# A nanobody against a DUF1659 protein, edit by edit

The target, a DUF1659 domain-containing protein from Romboutsia (possibly just one domain of it): MSVTEGKNPTSLRMKFDLGKDEITNKTKVKSKTYSNIKPEATSQAIYDVATALEGLQEFPVLEVVKIENTTLA

The starting binder, a 119-residue nanobody: QVQLVESGGGLVQPGGSLRLSCAASGFTLSNYYNYWVRQAPGKGPEWLSHMKPRSGTTKYTDSVKGRFTISRDNAKNTLYLQMNSLKPDDTAVYYCVALYLYDYLALYWGQGTQVTVSS

The predicted pose of the binder on its target:
């Protein structure tokens, strides 16, 4: 029997720039994950969502990640 | 079916005013974040203003603050953008956008309405 794929919901992870840590001089970051996105959502649609979410708060977005999940049996 | 329909665009002289409307159907607008976004020829989209679900708290980008006002009539399920002191630089297609981000994630765009500010 060949392997089957079960596509699970997609997630969007965003990383925000909270400014520099005064002691380490490294950028402080915060990540937020949004779950339960339809697995067929395009990367462009997910990026548009990320842009809308960036506008809801003050911190610049450093990274936008589409996280796909697939179960193999 | 979900739909956002913008209207009220047109040609206006500098210094003039326009009021844009966005009628929503198939969902309750006040349960979503509501945005106005514009796109001028050859430029990327500019996210001008938003209104939070339920409370209606608003925020504006600096380029329109004090000139543009976002509002929502929940009984009519309609979002508005009052645009005053219009400048040629405000010429663009204006879009209504709705974002739901509670137990699922959904983003809807209208078709856009053209605003042209010129003598």

The site combines a helical stretch of the target, from A45 to L56, with strand residues L12 and Y34 and a loop that includes S35 through K38. At the start, the binder's Y33, Y35 and H50 gather around target L56, and its framework residue W47 rests on target T51 and A52. CDR3 supplies leucines at 99, 101, 105 and 107. Residues are numbered sequentially along each chain, with no antibody numbering scheme.

Nothing here has been tested at the bench: every structure and every effect on binding is a model's prediction. Each variant is built on, and compared with, the best design so far, called the parent.

## CDR1 and CDR3 along the helical face

Put simply, Y33->W together with L107->S is predicted to make this binder stick less tightly. In the parent, Y33 in CDR1 lies against target L56, while L107 in CDR3 covers target D48 and V49. The variant cannot be placed reliably, so its contacts are unknown. Either the bulkier ring or the loss of a greasy side chain could be responsible.

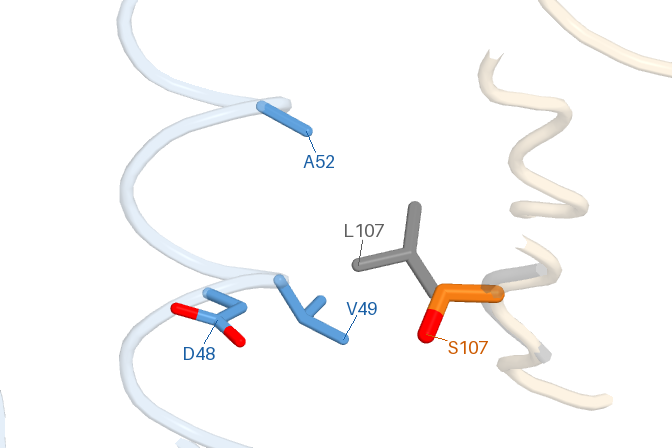
L107->S near target D48, V49 and A52, with the variant laid onto the parent's pose and the old side chain in gray, the new in orange and target residues in blue. Only one of the repeated predictions is pictured each time, with dashes for its possible hydrogen bonds; the discussion ignores those that don't recur across predictions.

With L107->Y alone, predicted binding suffers. Again the model finds no trustworthy placement. Tyrosine offers plenty of hydrophobic surface, but its long, rigid ring may fit poorly where leucine meets target D48 and V49.

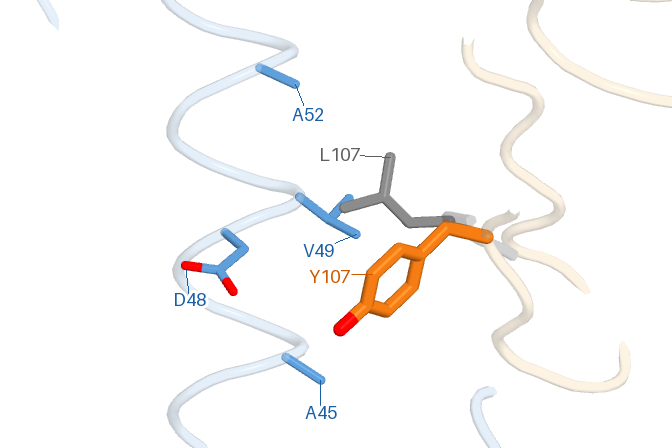
L107->Y beside target A45, D48, V49 and A52.

The next edit is Y35->P in CDR1, and it leaves the modelled grip about as it was. The tyrosine touches target A52 and L56 and hydrogen-bonds to the A52 backbone; proline keeps only the L56 contact. The binder shifts, and its W47 trades target T51 for G55 and L56, which may offset the loss. The parent stays, but its tyrosine looks dispensable.

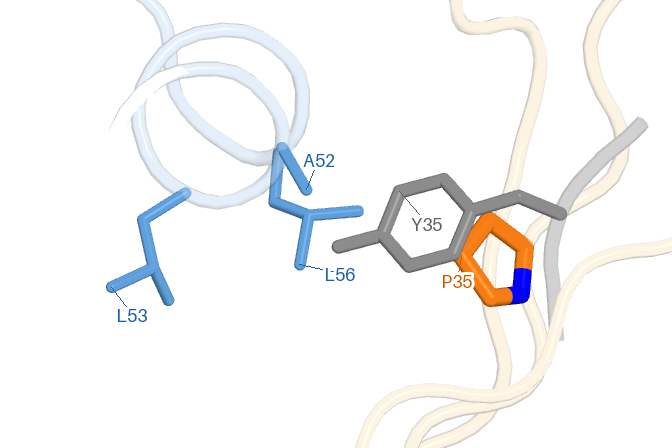
Y35->P beside target A52, L53 and L56.

With L99->D in place, the binder's hold is expected to loosen. The leucine sits against target L53, and the aspartate variant has no dependable pose. Burying a charge against a hydrophobic side chain means stripping away its water with little in return, a plausible cause here.

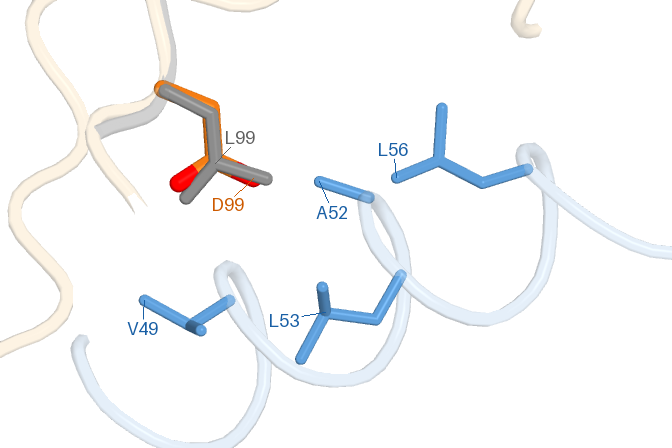
L99->D near target V49, A52, L53 and L56, with the variant laid onto the parent's pose.

Y33->F combined with L105->T likely disfavors complex formation, according to the model. Position 33 loses its hydroxyl near target L56, while position 105 gains one where leucine touches target I37 and V49. A polar group may be unwelcome on that greasy patch, but the pose is uncertain and neither edit can be singled out.

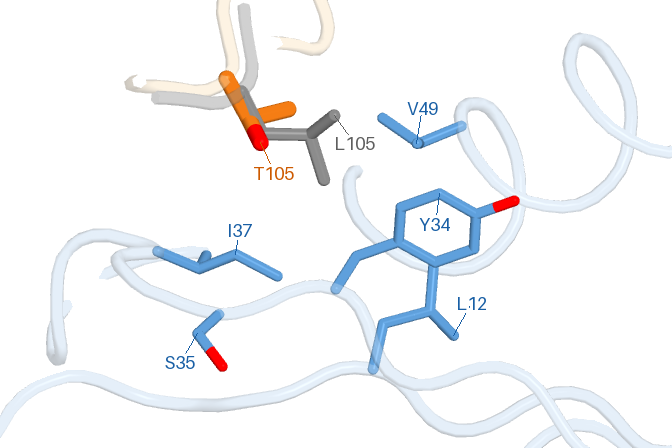
L105->T near target Y34, I37 and V49, with the variant laid onto the parent's pose.

Y33->A by itself makes the binder stick less tightly in the prediction. The model cannot settle on a placement, though alanine has little with which to replace a ring lying against target L56. Because this edit stands alone, it is direct evidence that the tyrosine side chain contributes.

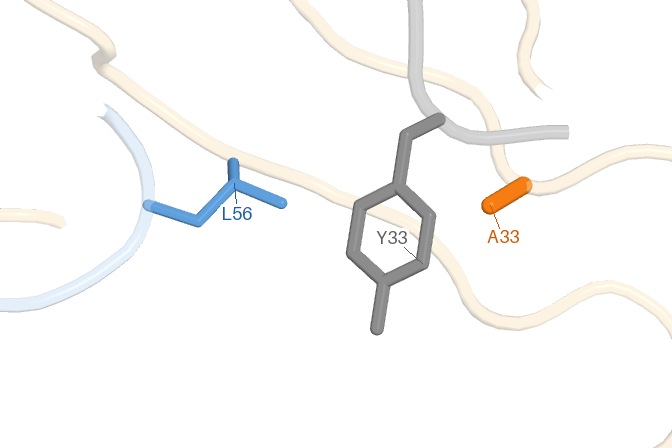
Y33->A beside target L56.

## The CDR3 leucines and CDR1 position 35

When L101->V and L105->V come together, predicted binding improves. The partners stay the same: position 101 touches target Y34 and L53, and position 105 touches target I37 and V49. Valine is shorter and has fewer ways to rotate, so it may fill these spots with less crowding or less loss of freedom. The credit belongs to the pair, and this variant becomes the parent.

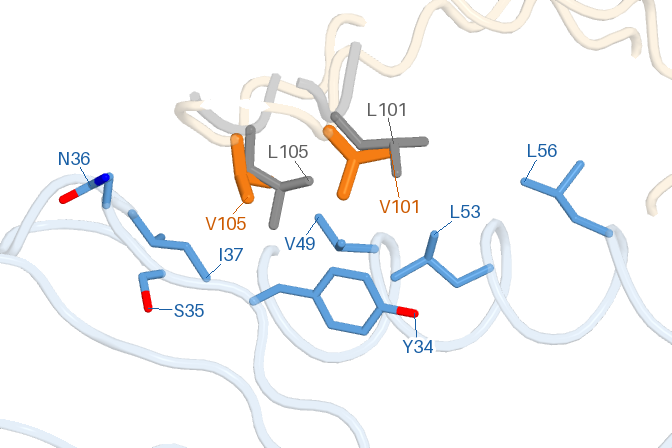
L101->V and L105->V among target Y34, I37, V49 and L53.

The binder now takes L99->I, and its computed grip loosens sharply. Isoleucine keeps leucine's contacts with target V49 and L53 and adds A52, but the whole pose moves. CDR3 gains contacts, including a backbone hydrogen bond from D103 to target K38. Meanwhile binder Y33 loses target L56, Y35 stops resting on A52, and W47 leaves T51. The gains on one side apparently fail to pay for the losses on the other.

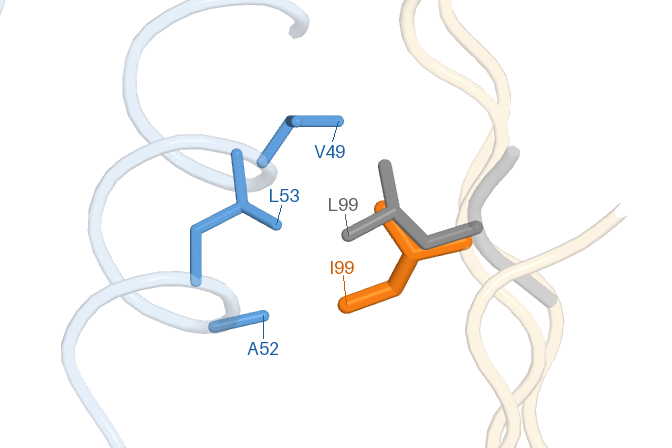
L99->I beside target V49, A52 and L53.

Provided Y35->A is present, the hold is predicted to tighten. The tyrosine's hydrogen bond and packing at target A52 disappear, and alanine only grazes L56. As the binder resettles, W47 moves from target T51 onto G55 and L56, and L99 reaches A52. Binder L107 loses target V49, and D103 loses a backbone hydrogen bond to target N36.

Proline produced the same W47 move, which suggests that removing the bulky ring permits a different seating. Alanine may profit more because it is easier on the backbone. Y35->A joins the two valines in the parent.

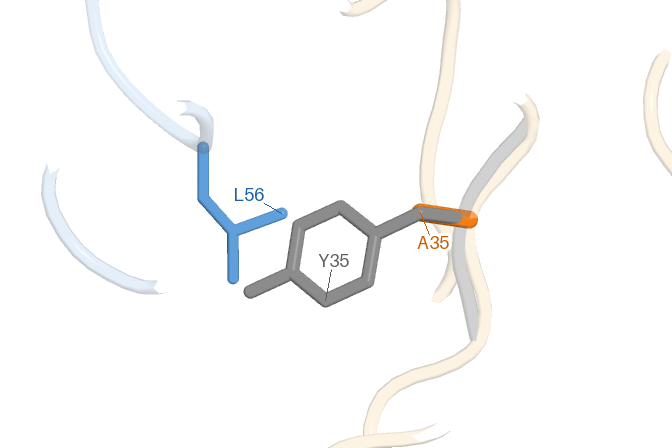
Y35->A beside target L56, with the old binder laid onto the new pose.

L107->S, this time alone, likely disfavors the modelled complex. Leucine now rests on target D48 and A52, whereas serine merely brushes D48 and V49. Binder L99 also loses target V49 and L53, so position 107 may help to seat the rest of CDR3.

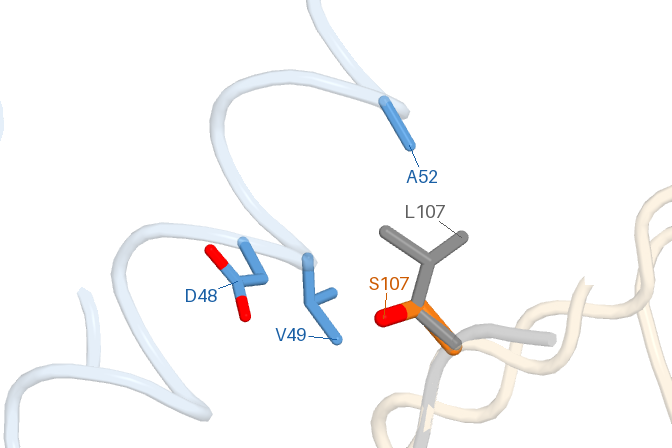
L107->S beside target D48, V49 and A52.

## Around the CDR3 loop and across to CDR2

Y102->K with Y104->N leaves the binder sticking about as before, by the model's estimate. Position 102 skims target S35, N36 and I37 with either side chain. Y104 just reaches target I37, and asparagine makes similarly faint contact with I37, K38 and A41. Neither ring seems to bear much load, and the parent is unchanged.

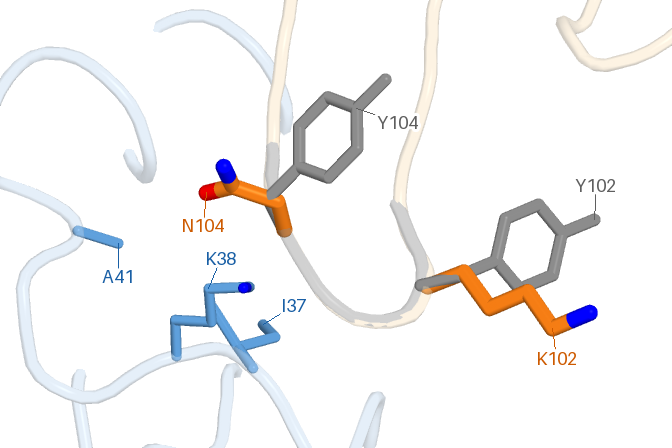
Y102->K and Y104->N near target I37, K38 and A41.

As for L107->I, computed binding suffers. The side chain exchanges target D48 and A52 for V49, and binder L99 slips off target L56. Isoleucine is the same size as leucine but branches closer to the backbone. Taken with serine and tyrosine, this suggests that position 107 needs leucine's shape as well as its greasiness.

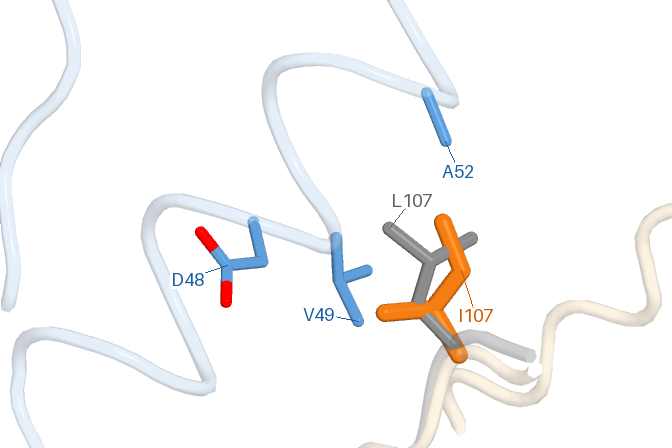
L107->I beside target D48, V49 and A52.

Next come V101->L and Y104->P, and the predicted grip becomes far looser. In the parent, V101 nestles against target Y34, V49 and L53, while Y104 hardly meets target I37. No reliable pose emerges for the variant. Leucine could crowd the site, or proline could distort the loop; the two effects cannot be separated.

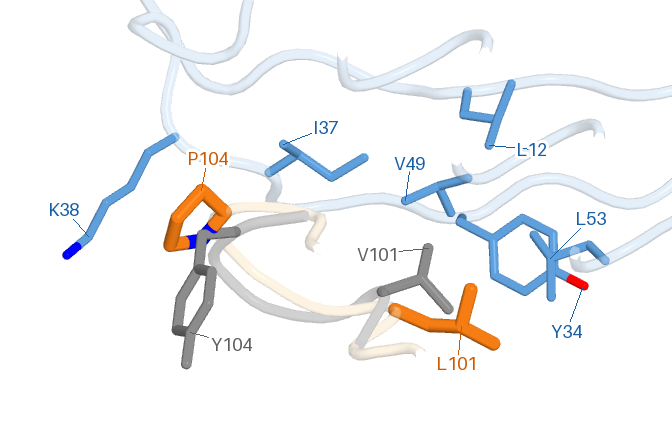
V101->L and Y104->P near target Y34, I37, V49 and L53, with the variant laid onto the parent's pose.

Given H50->R in CDR2, the hold is expected to loosen greatly. Histidine lies against target L56, and the model cannot place the arginine variant with confidence. A long, charged side chain is probably a poor substitute for a compact ring beside that leucine, even with the target's acidic E58 nearby.

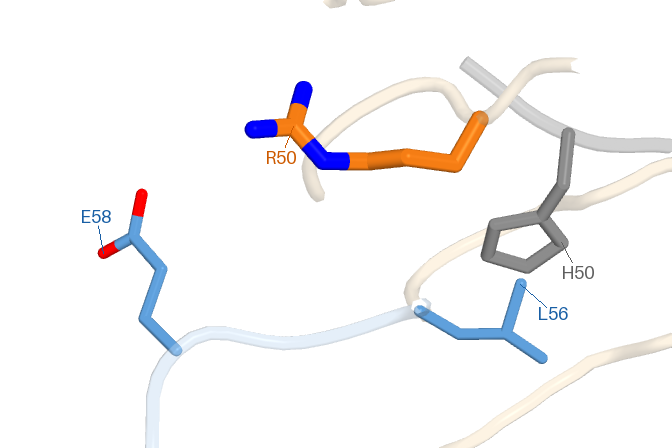
H50->R near target L56 and E58.

D103->G strongly disfavors complex formation in the prediction. The hydrogen bond to target K38 survives, since it runs from backbone to backbone. Binder Y102 gains contact with target Y34, but L99 and V105 both lose target V49. Glycine may leave the loop too flexible, and it also removes a negative charge near the target's lysine.

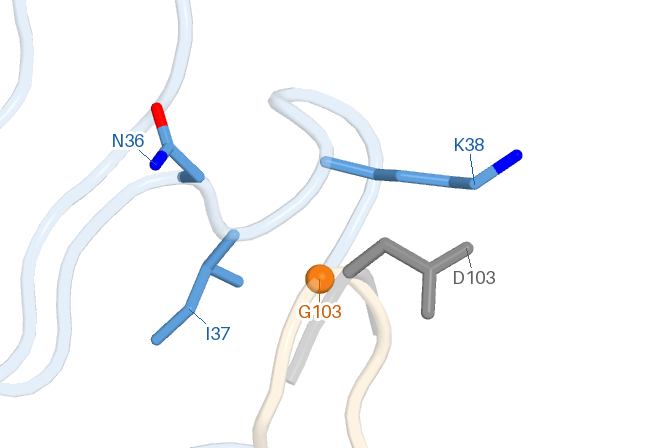
D103->G beside target N36, I37 and K38.

Put simply, A106->V is predicted to weaken the binder's attachment. Both side chains make only glancing contact with target V49, so the added bulk buys no real packing. Binder L99 loses target L56, hinting that the larger residue nudges the loop.

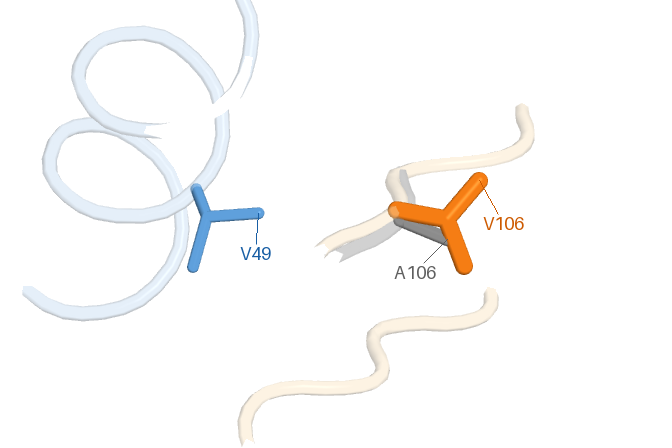
A106->V beside target V49.

## From the helical face to the target loop

With Y33->L and Y102->T together, modelled binding suffers. Leucine still touches target L56, and threonine skims target S35, N36 and I37 just as tyrosine did, but binder L99 loses L56. The earlier tolerance of lysine at 102 makes position 33 the likelier cause, though this pair cannot establish that.

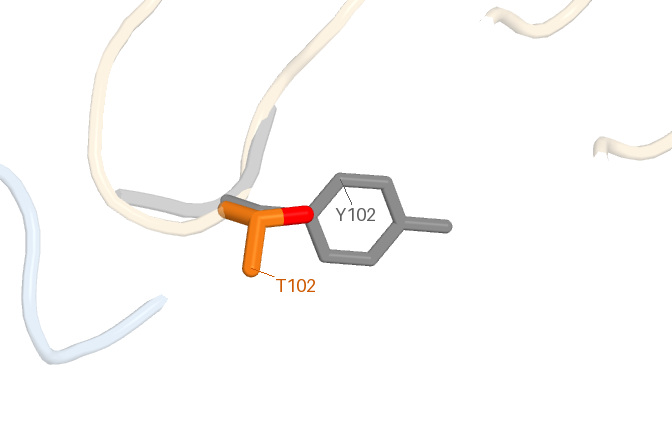
Y102->T, with no target residue close enough to be drawn.

The binder takes L99->I again, now on the parent carrying A35, and its predicted grip tightens. Isoleucine keeps target A52, L53 and L56 and gives up V49, so extra contacts do not explain the gain.

This same edit was strongly unfavorable earlier, and the two parents differ only at position 35. With tyrosine there, isoleucine shifts the pose and costs contacts outside CDR3. With alanine, the binder has already resettled and seems able to accommodate the different branching. L99->I is carried forward.

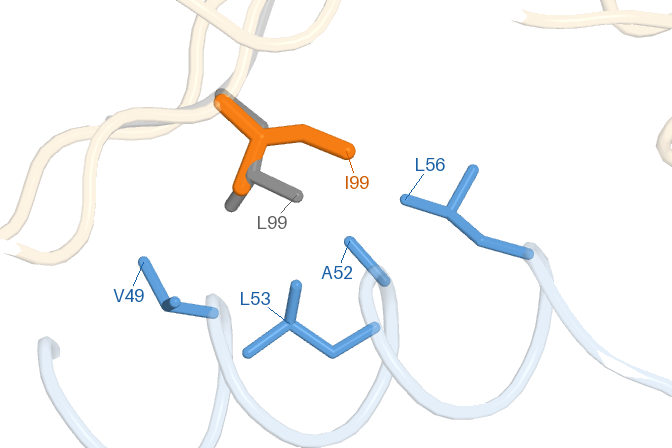
L99->I beside target V49, A52, L53 and L56.

With D103->K in place, the hold is expected to loosen. The backbone hydrogen bond to target K38 persists, so the contacts offer no explanation. Lysine and glycine both remove a negative charge near K38, which could matter, as could an effect of aspartate on the loop's shape. The parent keeps D103.

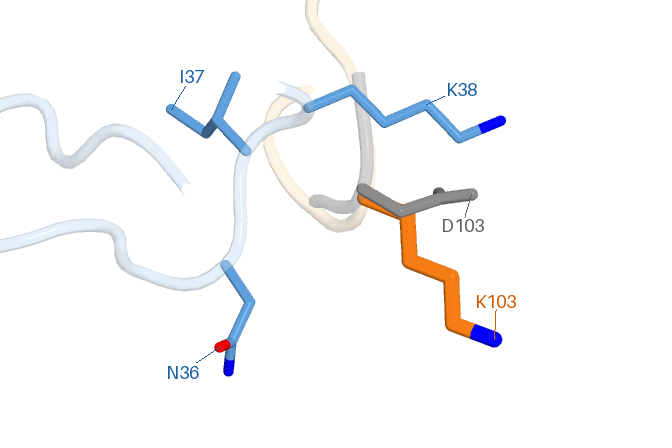
D103->K beside target N36, I37 and K38.

## What this target wants

The best design overall carries Y35->A, L99->I, L101->V and L105->V. It is predicted to bind far better than the start, with a confidently modelled interface.

Its sequence: QVQLVESGGGLVQPGGSLRLSCAASGFTLSNYYNAWVRQAPGKGPEWLSHMKPRSGTTKYTDSVKGRFTISRDNAKNTLYLQMNSLKPDDTAVYYCVAIYVYDYVALYWGQGTQVTVSS

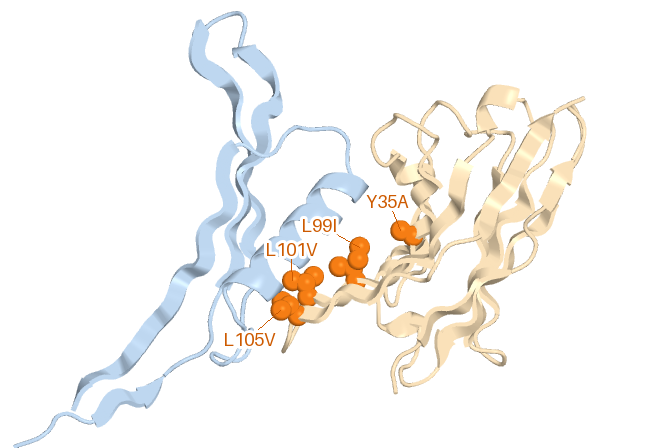
The final complex, with the target in pale blue, the binder in pale orange and the side chains that differ from the start as orange spheres.

The predictions favor a closely fitted hydrophobic surface. Rings from the binder's Y33, W47 and H50 surround target L56, with Y33 also reaching L53 and W47 covering A52 and G55. At binder position 35, small alanine is preferred to a tyrosine that makes more contacts of its own.

In CDR3, the favored side chains are aliphatic and particular in shape. Isoleucine at 99 meets target A52, L53 and L56, but helps only once position 35 has been trimmed. The valines are favored as a pair, with V101 against target Y34, V49 and L53, and V105 against target I37, A45, I46 and V49. Position 107 prefers leucine, over target D48 and A52. Position 103 prefers aspartate, even though its hydrogen bond to target K38 uses only the backbone.

The predictions argue against aspartate at binder position 99, arginine at 50, alanine at 33, glycine or lysine at 103, and added bulk at 106. Positions 102 and 104 accept polar replacements in the lysine and asparagine pairing, with no clear gain. Above all, they favor judging each side chain together with its neighbors, since the same edit can hurt on one parent and help on another.